# Mutations in a minibinder against serine O-acetyltransferase

The target was serine O-acetyltransferase from Bacteroidales.

Target sequence: MEELLSQLIVLMRRIVFPEYLGQDDRALDLMSVRSVLRKIAGDKIADAFMERIPYISRLLHTDVEAIADNDPAVTDRTEVVLCYPGIRVMLHYRTAHELLLLEVPVAPRLLTEMAHSATGIDIHPGAQIGEYFAIDHGTGVVIGATTVIGNHVMLYQGVTLGAKNIRYDHDGRPVDEPRHPILEDNVTVYANTTVLGRVVIGHDTVVGGNVWLTHSVPPRSRILQTRAIEQPLFADGAGI

Starting binder sequence: SIELAALEARLLSEADREYFRRQEDLMRRFAEAQAAGGEDSEEVQALEEAIQEEGSRHYRTRRQIWREVRALA

Computed backbone of the complex, before any changes:
Amino acid sequence: MEELLSQLIVLMRRIVFPEYLGQDDRALDLMSVRSVLRKIAGDKIADAFMERIPYISRLLHTDVEAIADNDPAVTDRTEVVLCYPGIRVMLHYRTAHELLLLEVPVAPRLLTEMAHSATGIDIHPGAQIGEYFAIDHGTGVVIGATTVIGNHVMLYQGVTLGAKNIRYDHDGRPVDEPRHPILEDNVTVYANTTVLGRVVIGHDTVVGGNVWLTHSVPPRSRILQTRAIEQPLFADGAGI
Amino acid sequence: SIELAALEARLLSEADREYFRRQEDLMRRFAEAQAAGGEDSEEVQALEEAIQEEGSRHYRTRRQIWREVRALA
Repeated sequence: MEELLSQLIVLMRRIVFPEYLGQDDRALDLMSVRSVLRKIAGDKIADAFMERIPYISRLLHTDVEAIADNDPAVTDRTEVVLCYPGIRVMLHYRTAHELLLLEVPVAPRLLTEMAHSATGIDIHPGAQIGEYFAIDHGTGVVIGATTVIGNHVMLYQGVTLGAKNIRYDHDGRPVDEPRHPILEDNVTVYANTTVLGRVVIGHDTVVGGNVWLTHSVPPRSRILQTRAIEQPLFADGAGI
Repeated sequence: SIELAALEARLLSEADREYFRRQEDLMRRFAEAQAAGGEDSEEVQALEEAIQEEGSRHYRTRRQIWREVRALA
């Protein structure tokens, strides 16, 4: 299965980004994607996925735009497509998410774990992510299975969108319920911040770096970590 | 098909508008309650629970729409 999924991602990348990677034979690449998907999940699912490719492509192009528009170091969008972990992970995620919606077993999670291994970015295929999504640097980002992310959201490295508490049923099994954050449109979360629980981060909010956030915040909030406490070493209570 | 994609988009758009309407009202009341009684008041905590539940309901609604549209294919 892993070899088939590696082929799928290579083909999808060429199909989605022909203007950046060069076009050899688009019709052959589309036929090859369908052939790979037929081996993974059969004819019906392969045909259904082929109908979604234009949508996947549109979303991935919005993600390239979001990264390019928010990074002053980007001089050529080709760099973003060729080199940026934030686009590599999103190619895997947006492909995996559509397969998950088609109820394909195993393959969606394997696709996102391949990207996790390559980029250090862990996005569960069950997450719902809108347009213009940007991850900058990305190492150590975790996005849980029931996370909801709106449009024009930006995350920095080391951000965790996780569950706070897991409920268990009468058999001692974890309940699969909404338990991860909701980030509304135009939210920015700076490096190494942890957001836990089914909290809602209201639109246009900025969450600073190294914040531990376990409650909802209203729109247009600015959440900052408090400064370190500094004390003189000597005499006036320095504690030597 | 093109027709199913258009149906999905319309249903998701309707669900999203209803969610934003309800959540905007809850968030406004949440901000007012914080200003009146502080961050730990009973009303603030009740509104927090309502905000979280509205988010969960919306997630379930979107997932159900995807399932129903796919079943028509």

All structures and binding outcomes described here were computed from modelled complexes, and none was measured.

## 1. E48L, I51W and R62S

In the binder's second helix, Glu48 hydrogen-bonded to target Ser216 and lay against His215, Ile51 touched target Val200, and Arg62 hydrogen-bonded to target Gln128. Introduced together, E48L, I51W and R62S gave a severely compromised predicted affinity. No reliable pose emerged. Lost hydrogen bonds or crowding by tryptophan could have contributed, and the starting binder remained the current lead.

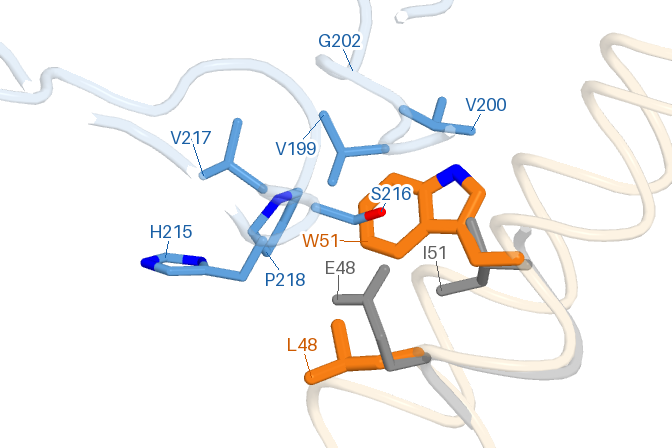
I51W and E48L laid onto the earlier pose near target Val200, His215 and Ser216, with old side chains gray, new ones orange and target residues blue. Throughout, dashed lines are the polar contacts of just the one model drawn; the discussion ignores those that don't recur across predictions.

## 2. R62Q

R62Q alone replaced the arginine bonded to target Gln128. Applied to the current lead, it was predicted to disfavor binding and was dropped. The binder could not be placed with confidence. Glutamine can also donate hydrogen bonds, so arginine's reach or charge probably mattered.

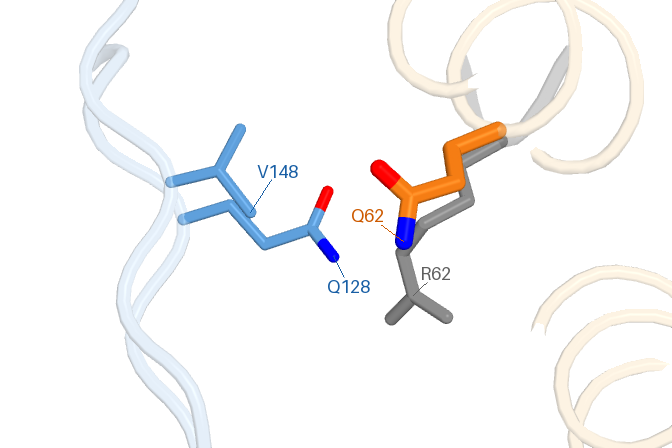
R62Q beside target Gln128 and Val148.

## 3. S56N

Ser56, in the second helix, touched target Pro178 and hydrogen-bonded to Arg198. After S56N, the binder was predicted to bind more loosely, so serine stayed. Asparagine kept both interactions, and binder Met27 additionally reached target Pro218, leaving the decline unexplained by the contacts.

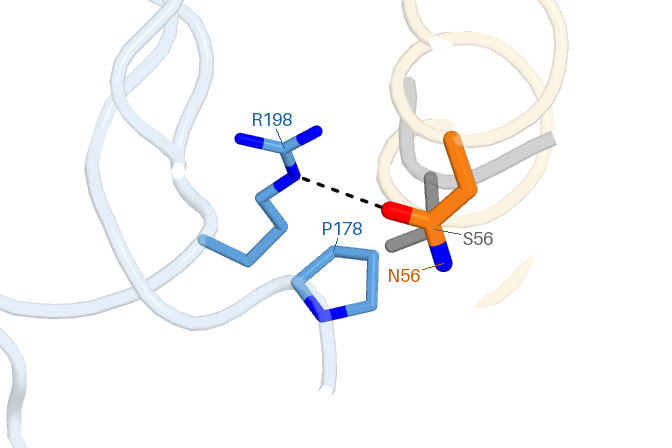
S56N beside target Pro178 and Arg198.

## 4. S56D, R62K and A73Q

This design changed Ser56 and Arg62, the partners of target Arg198 and Gln128, and the terminal Ala73, which had no stable contact. With S56D, R62K and A73Q, affinity was expected to decrease sharply, and the set was discarded. The pose was uncertain. Lysine's charge may not replace arginine's hydrogen-bonding geometry, although this mutation was not isolated.

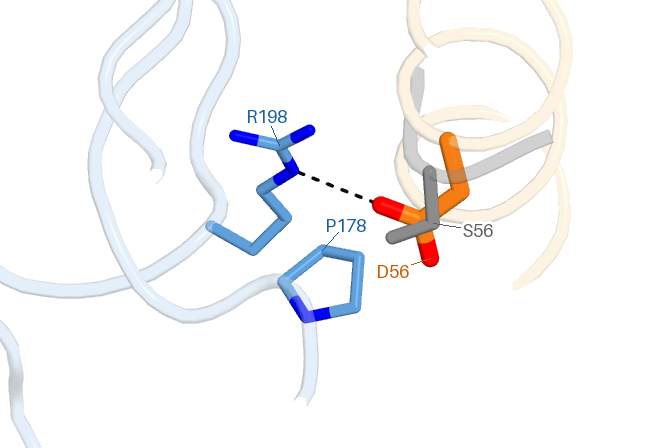
S56D beside target Pro178 and Arg198.

## 5. W66F

Trp66, late in the second helix, rested on target Leu101. The predicted consequence of W66F for complex formation was a gain, making this design the current lead. Phenylalanine touched both Leu101 and Gln128, while binder Arg70 gained a contact with Leu101 and a salt bridge to target Glu98. The smaller ring probably let this end of the helix settle more snugly.

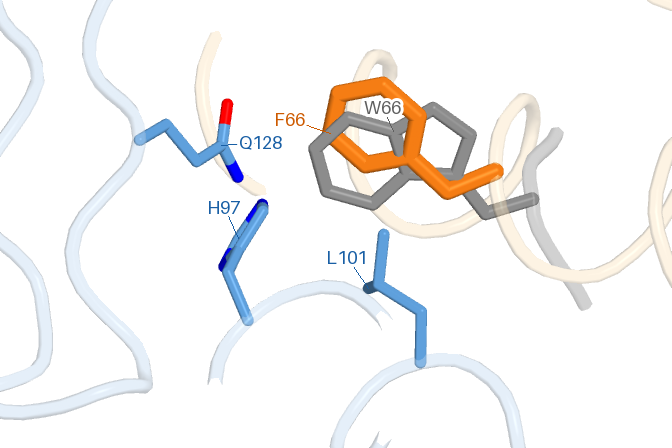
W66F beside target His97, Leu101 and Gln128.

## 6. M27F and R70N

Met27, in the first helix, contacted target Val200, Val217 and Pro219. Arg70 paired with target Glu98 and touched Leu101 and Leu102, but sat near the like-charged Arg52. Predicted binding after M27F and R70N improved, and both were carried forward.

In a shifted pose, Phe27 covered target Ser216 through Pro219, and binder Phe20 reached target His203. Asn70 only grazed Arg52, and binder Glu8 lost its salt bridge to that residue. An aromatic ring plausibly suited the valine- and proline-rich patch, but neither mutation could be credited alone.

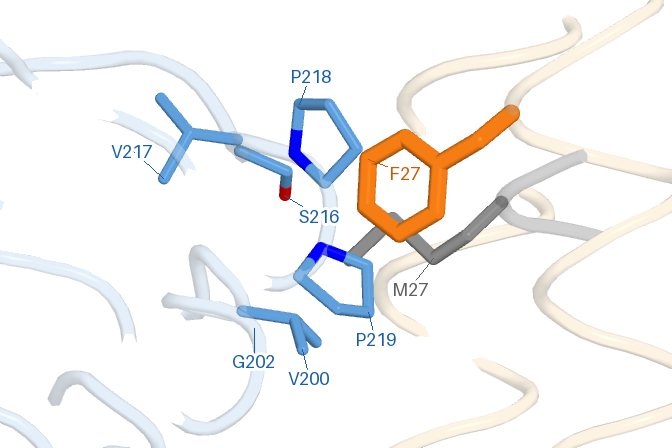
M27F beside target Val200, Val217, Pro218 and Pro219.

## 7. E48D and A73L

Glu48 lay against target His215 and bonded to the side chain and backbone of Ser216, whereas Ala73 had no lasting partner. Introduced into the current lead, E48D and A73L greatly compromised computed affinity and were rejected. The binder moved, leaving Asp48 scarcely touching Ser216 and Leu73 brushing target Ala48 and Glu51. Losing the Ser216 bonds was probably costly, but either mutation could have caused the shift.

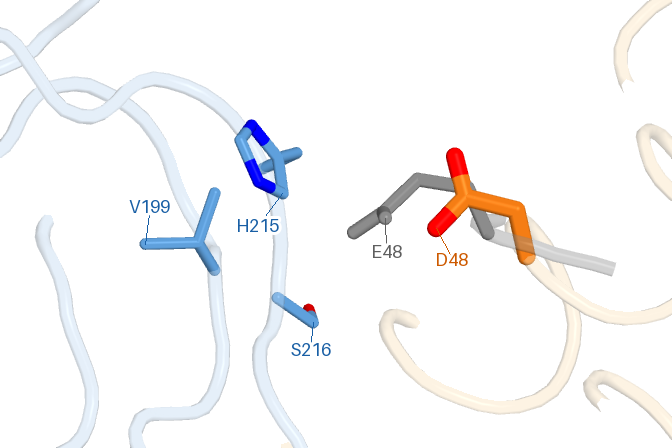
E48D beside target Val199, His215 and Ser216.

## 8. F20N, S56M and N70D

Phe20 touched target His203, Ser56 bonded to target Arg198, and Asn70 skimmed target Arg52. Applied together, F20N, S56M and N70D strongly disfavored predicted binding and were not kept. No dependable complex was obtained. Removing both an aromatic contact and a hydrogen-bonding hydroxyl may have been responsible.

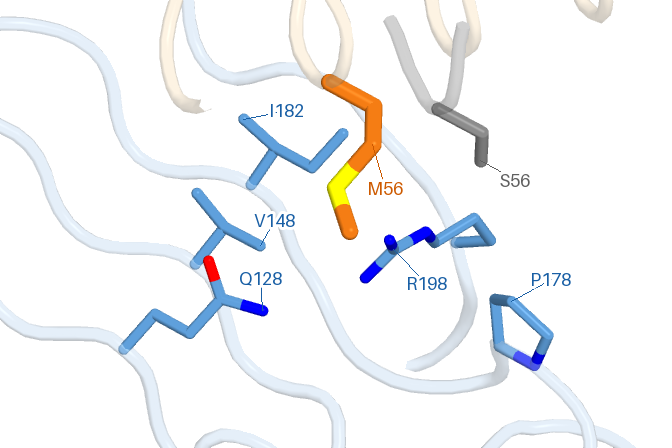
S56M beside target Pro178, Ile182 and Arg198.

## 9. Y19F, I51V and Y59W

Tyr19, in the first helix, hydrogen-bonded to target Glu184. In the second, Ile51 met target Val200, and Tyr59 lay on target Val148 and Ile182. After Y19F, I51V and Y59W, the binder was expected to bind much more loosely, and the current lead stood. Its placement was unresolved, so the missing Tyr19 hydroxyl, shorter valine and bulkier tryptophan all remained possible causes.

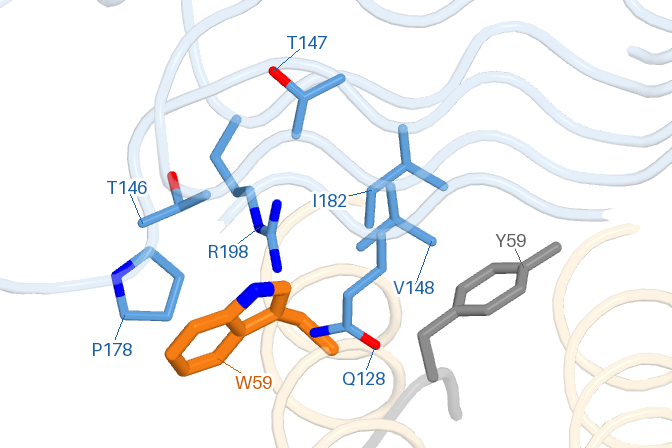
Y59W beside target Gln128, Val148, Pro178 and Ile182.

## 10. F20H, F27K and G55A

Phe20 contacted target His203, Phe27 covered target Ser216 through Pro219, and Gly55, in the second helix, lightly touched target Ile182 and Val200. With F20H, F27K and G55A, affinity was predicted to fall steeply, and none was retained. The model gave no trustworthy pose. A charged lysine on a largely nonpolar patch was one plausible cause.

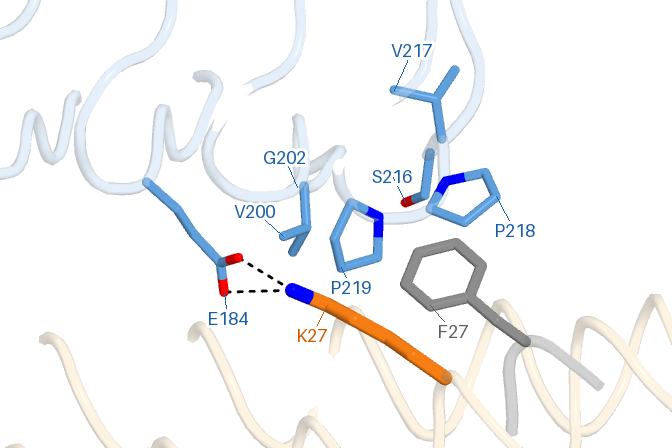
F27K beside target Val200, Val217, Pro218 and Pro219.

## 11. F20Y, S56N and N70R

The binder's Phe20, Ser56 and Asn70 respectively touched target His203, bonded to Arg198 and grazed Arg52. For F20Y, S56N and N70R, the computed effect on complex formation was a gain, and this design became the current lead.

The pose shifted. Tyr20 contacted target Glu184 and His203 and hydrogen-bonded to the side chain and backbone of Asp185. Asn56 engaged Pro178 and Arg198, Arg70 recovered its contacts with Glu98, Leu101 and Leu102, and binder Glu8 again paired with target Arg52. Since S56N alone had been unfavorable earlier, the new hydroxyl and restored salt bridges were likelier sources of the gain, though neither was isolated.

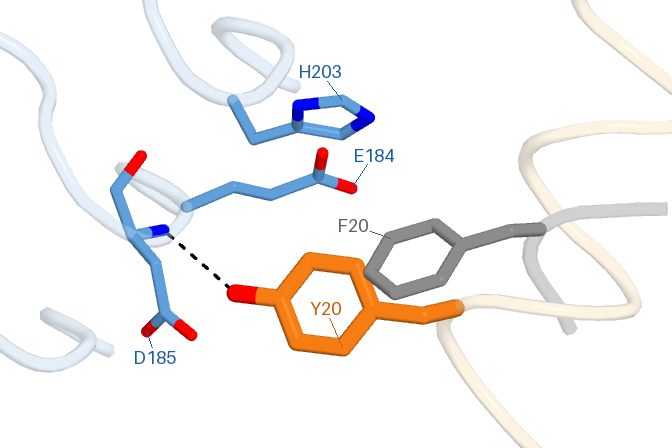
F20Y beside target Glu184, Asp185 and His203.

## 12. L4D, Y59Q and R63T

Leu4, in the first helix, had no persistent contact. Tyr59 spanned target Gln128, Thr146, Val148 and Pro178, and nearby Arg63 brushed Gln128. Modelled binding after L4D, Y59Q and R63T deteriorated markedly, and the set was dropped. Gln59 hydrogen-bonded to Gln128 and Arg198 and kept Val148, but lost Thr146 and Pro178. Contacts at the other two positions were unchanged, suggesting that polar bonds did not replace the ring's broad packing.

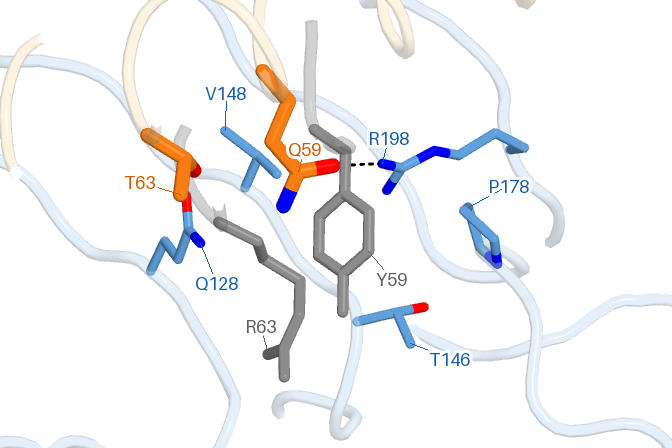
Y59Q and R63T near target Gln128, Thr146, Val148, Pro178 and Arg198.

## 13. Y19T

Tyr19 both lay against target Glu184 and hydrogen-bonded to it. Introduced alone, Y19T left predicted affinity badly compromised, so tyrosine stayed. Threonine made no stable contact, probably because its hydroxyl could not reach far enough. Binder Asp16 also approached the like-charged target Asp185, and binder Glu8 lost its salt bridge.

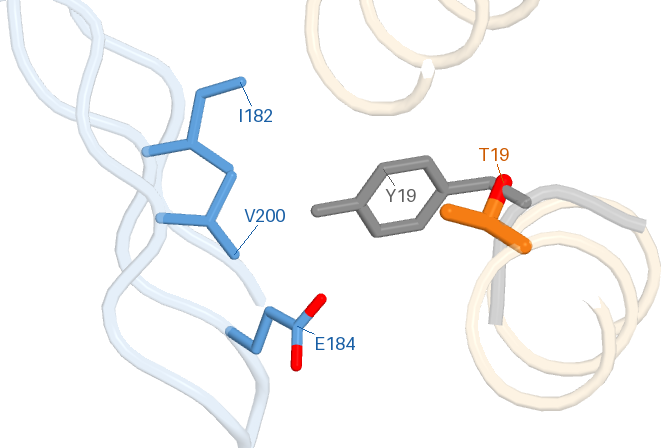
Y19T beside target Ile182, Glu184 and Val200.

## 14. Y19F, G55E and R63H

Tyr19 bonded to target Glu184, while Gly55 and Arg63 only skimmed target Ile182 and Gln128, respectively. Applied to the current lead, Y19F, G55E and R63H were predicted to disfavor binding heavily and were discarded. No convincing pose was found. The lost hydroxyl, or a glutamate forced against nonpolar Ile182, might explain this.

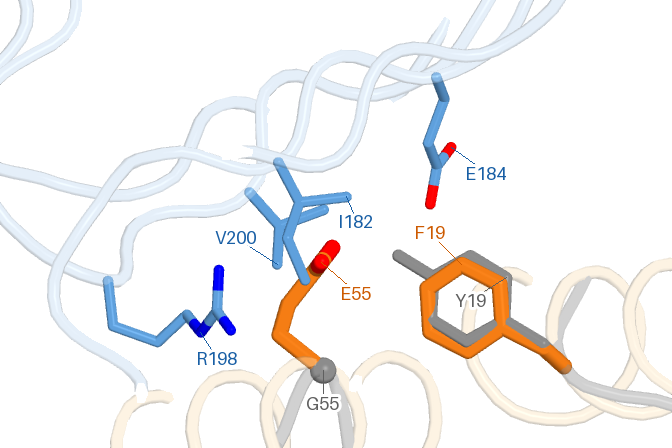
G55E and Y19F laid onto the earlier pose near target Ile182, Glu184, Arg198 and Val200.

## 15. Q23N, E48Y and R70I

Gln23, in the first helix, lightly touched target Glu184 and Val200. Glu48 bonded to target Ser216, and Arg70 paired with target Glu98. After Q23N, E48Y and R70I, the binder was expected to bind far more loosely, and the current lead was unchanged. The pose was indeterminate, perhaps because two separate polar anchors were replaced at once.

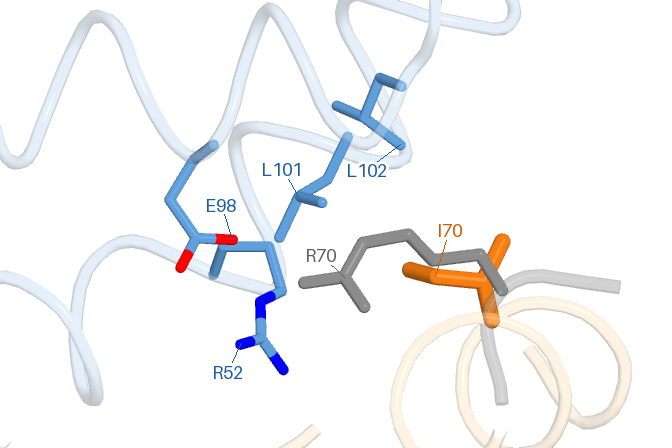
R70I beside target Arg52, Glu98, Leu101 and Leu102.

## 16. E39I, E48D and V69I

Glu39, in the loop between the helices, and Val69, late in the second helix, had no steady partners, while Glu48 bonded to target Ser216. With E39I, E48D and V69I, affinity was predicted to increase, and all three were kept.

Ile39 reached target His215, Ile69 stayed free of the target, and Phe27 exchanged target Ser216 for Gly202. Unlike in design 7, Asp48 preserved the Ser216 hydrogen bonds, so its fit apparently depended on the surrounding sequence. The added loop packing may have helped, but was not tested separately.

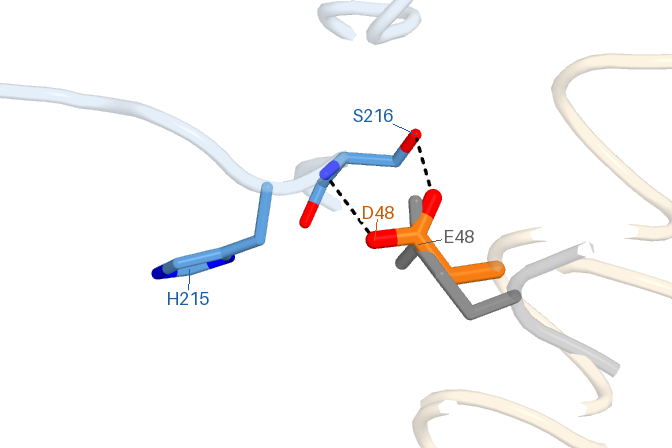
E48D beside target His215 and Ser216.

## Final design and preferences of the target

Design 16 was the best overall, with a confidently modelled interface and much stronger predicted binding than the starting binder.

Final binder sequence: SIELAALEARLLSEADREYYRRQEDLFRRFAEAQAAGGIDSEEVQALDEAIQEEGNRHYRTRRQIFREIRALA

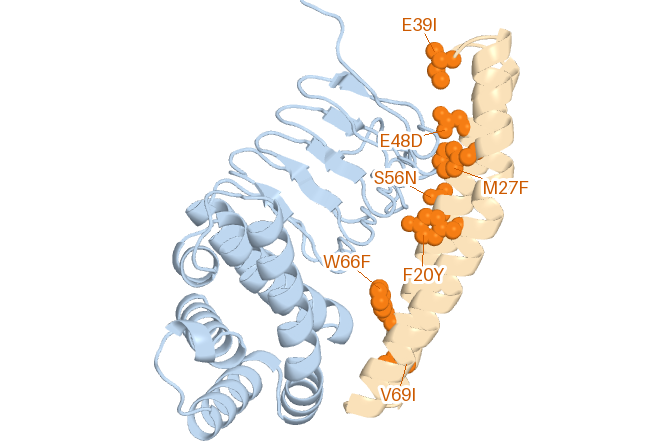
The whole final complex, with the target pale blue, the binder pale orange and side chains differing from the start as orange spheres.

The predictions favored aromatic side chains on the target's less polar patches: Phe27 against Val200 and Val217 through Pro219, Tyr59 across Thr146, Val148 and Pro178, and phenylalanine rather than tryptophan at binder position 66 against Leu101. Binder Ile39 and Ile51 added aliphatic packing on target His215 and Val200.

Polar contacts appeared to need suitable reach. Binder Tyr19 and Tyr20 offered hydroxyls to target Glu184 and Asp185, Arg62 bonded to target Gln128, and an acid at binder position 48 engaged target Ser216. Serine or asparagine at binder position 56 served target Arg198, depending on context. Binder Glu8 and Arg70 paired with target Arg52 and Glu98, although one improved design lacked both bridges.

The predictions argued most directly against shortening Tyr19 or Arg62. More tentatively, because the mutations came in groups, they disfavored lysine at binder position 27, glutamine or tryptophan at 59, nonacidic residues at 48, replacing Ile51 and adding a side chain at Gly55.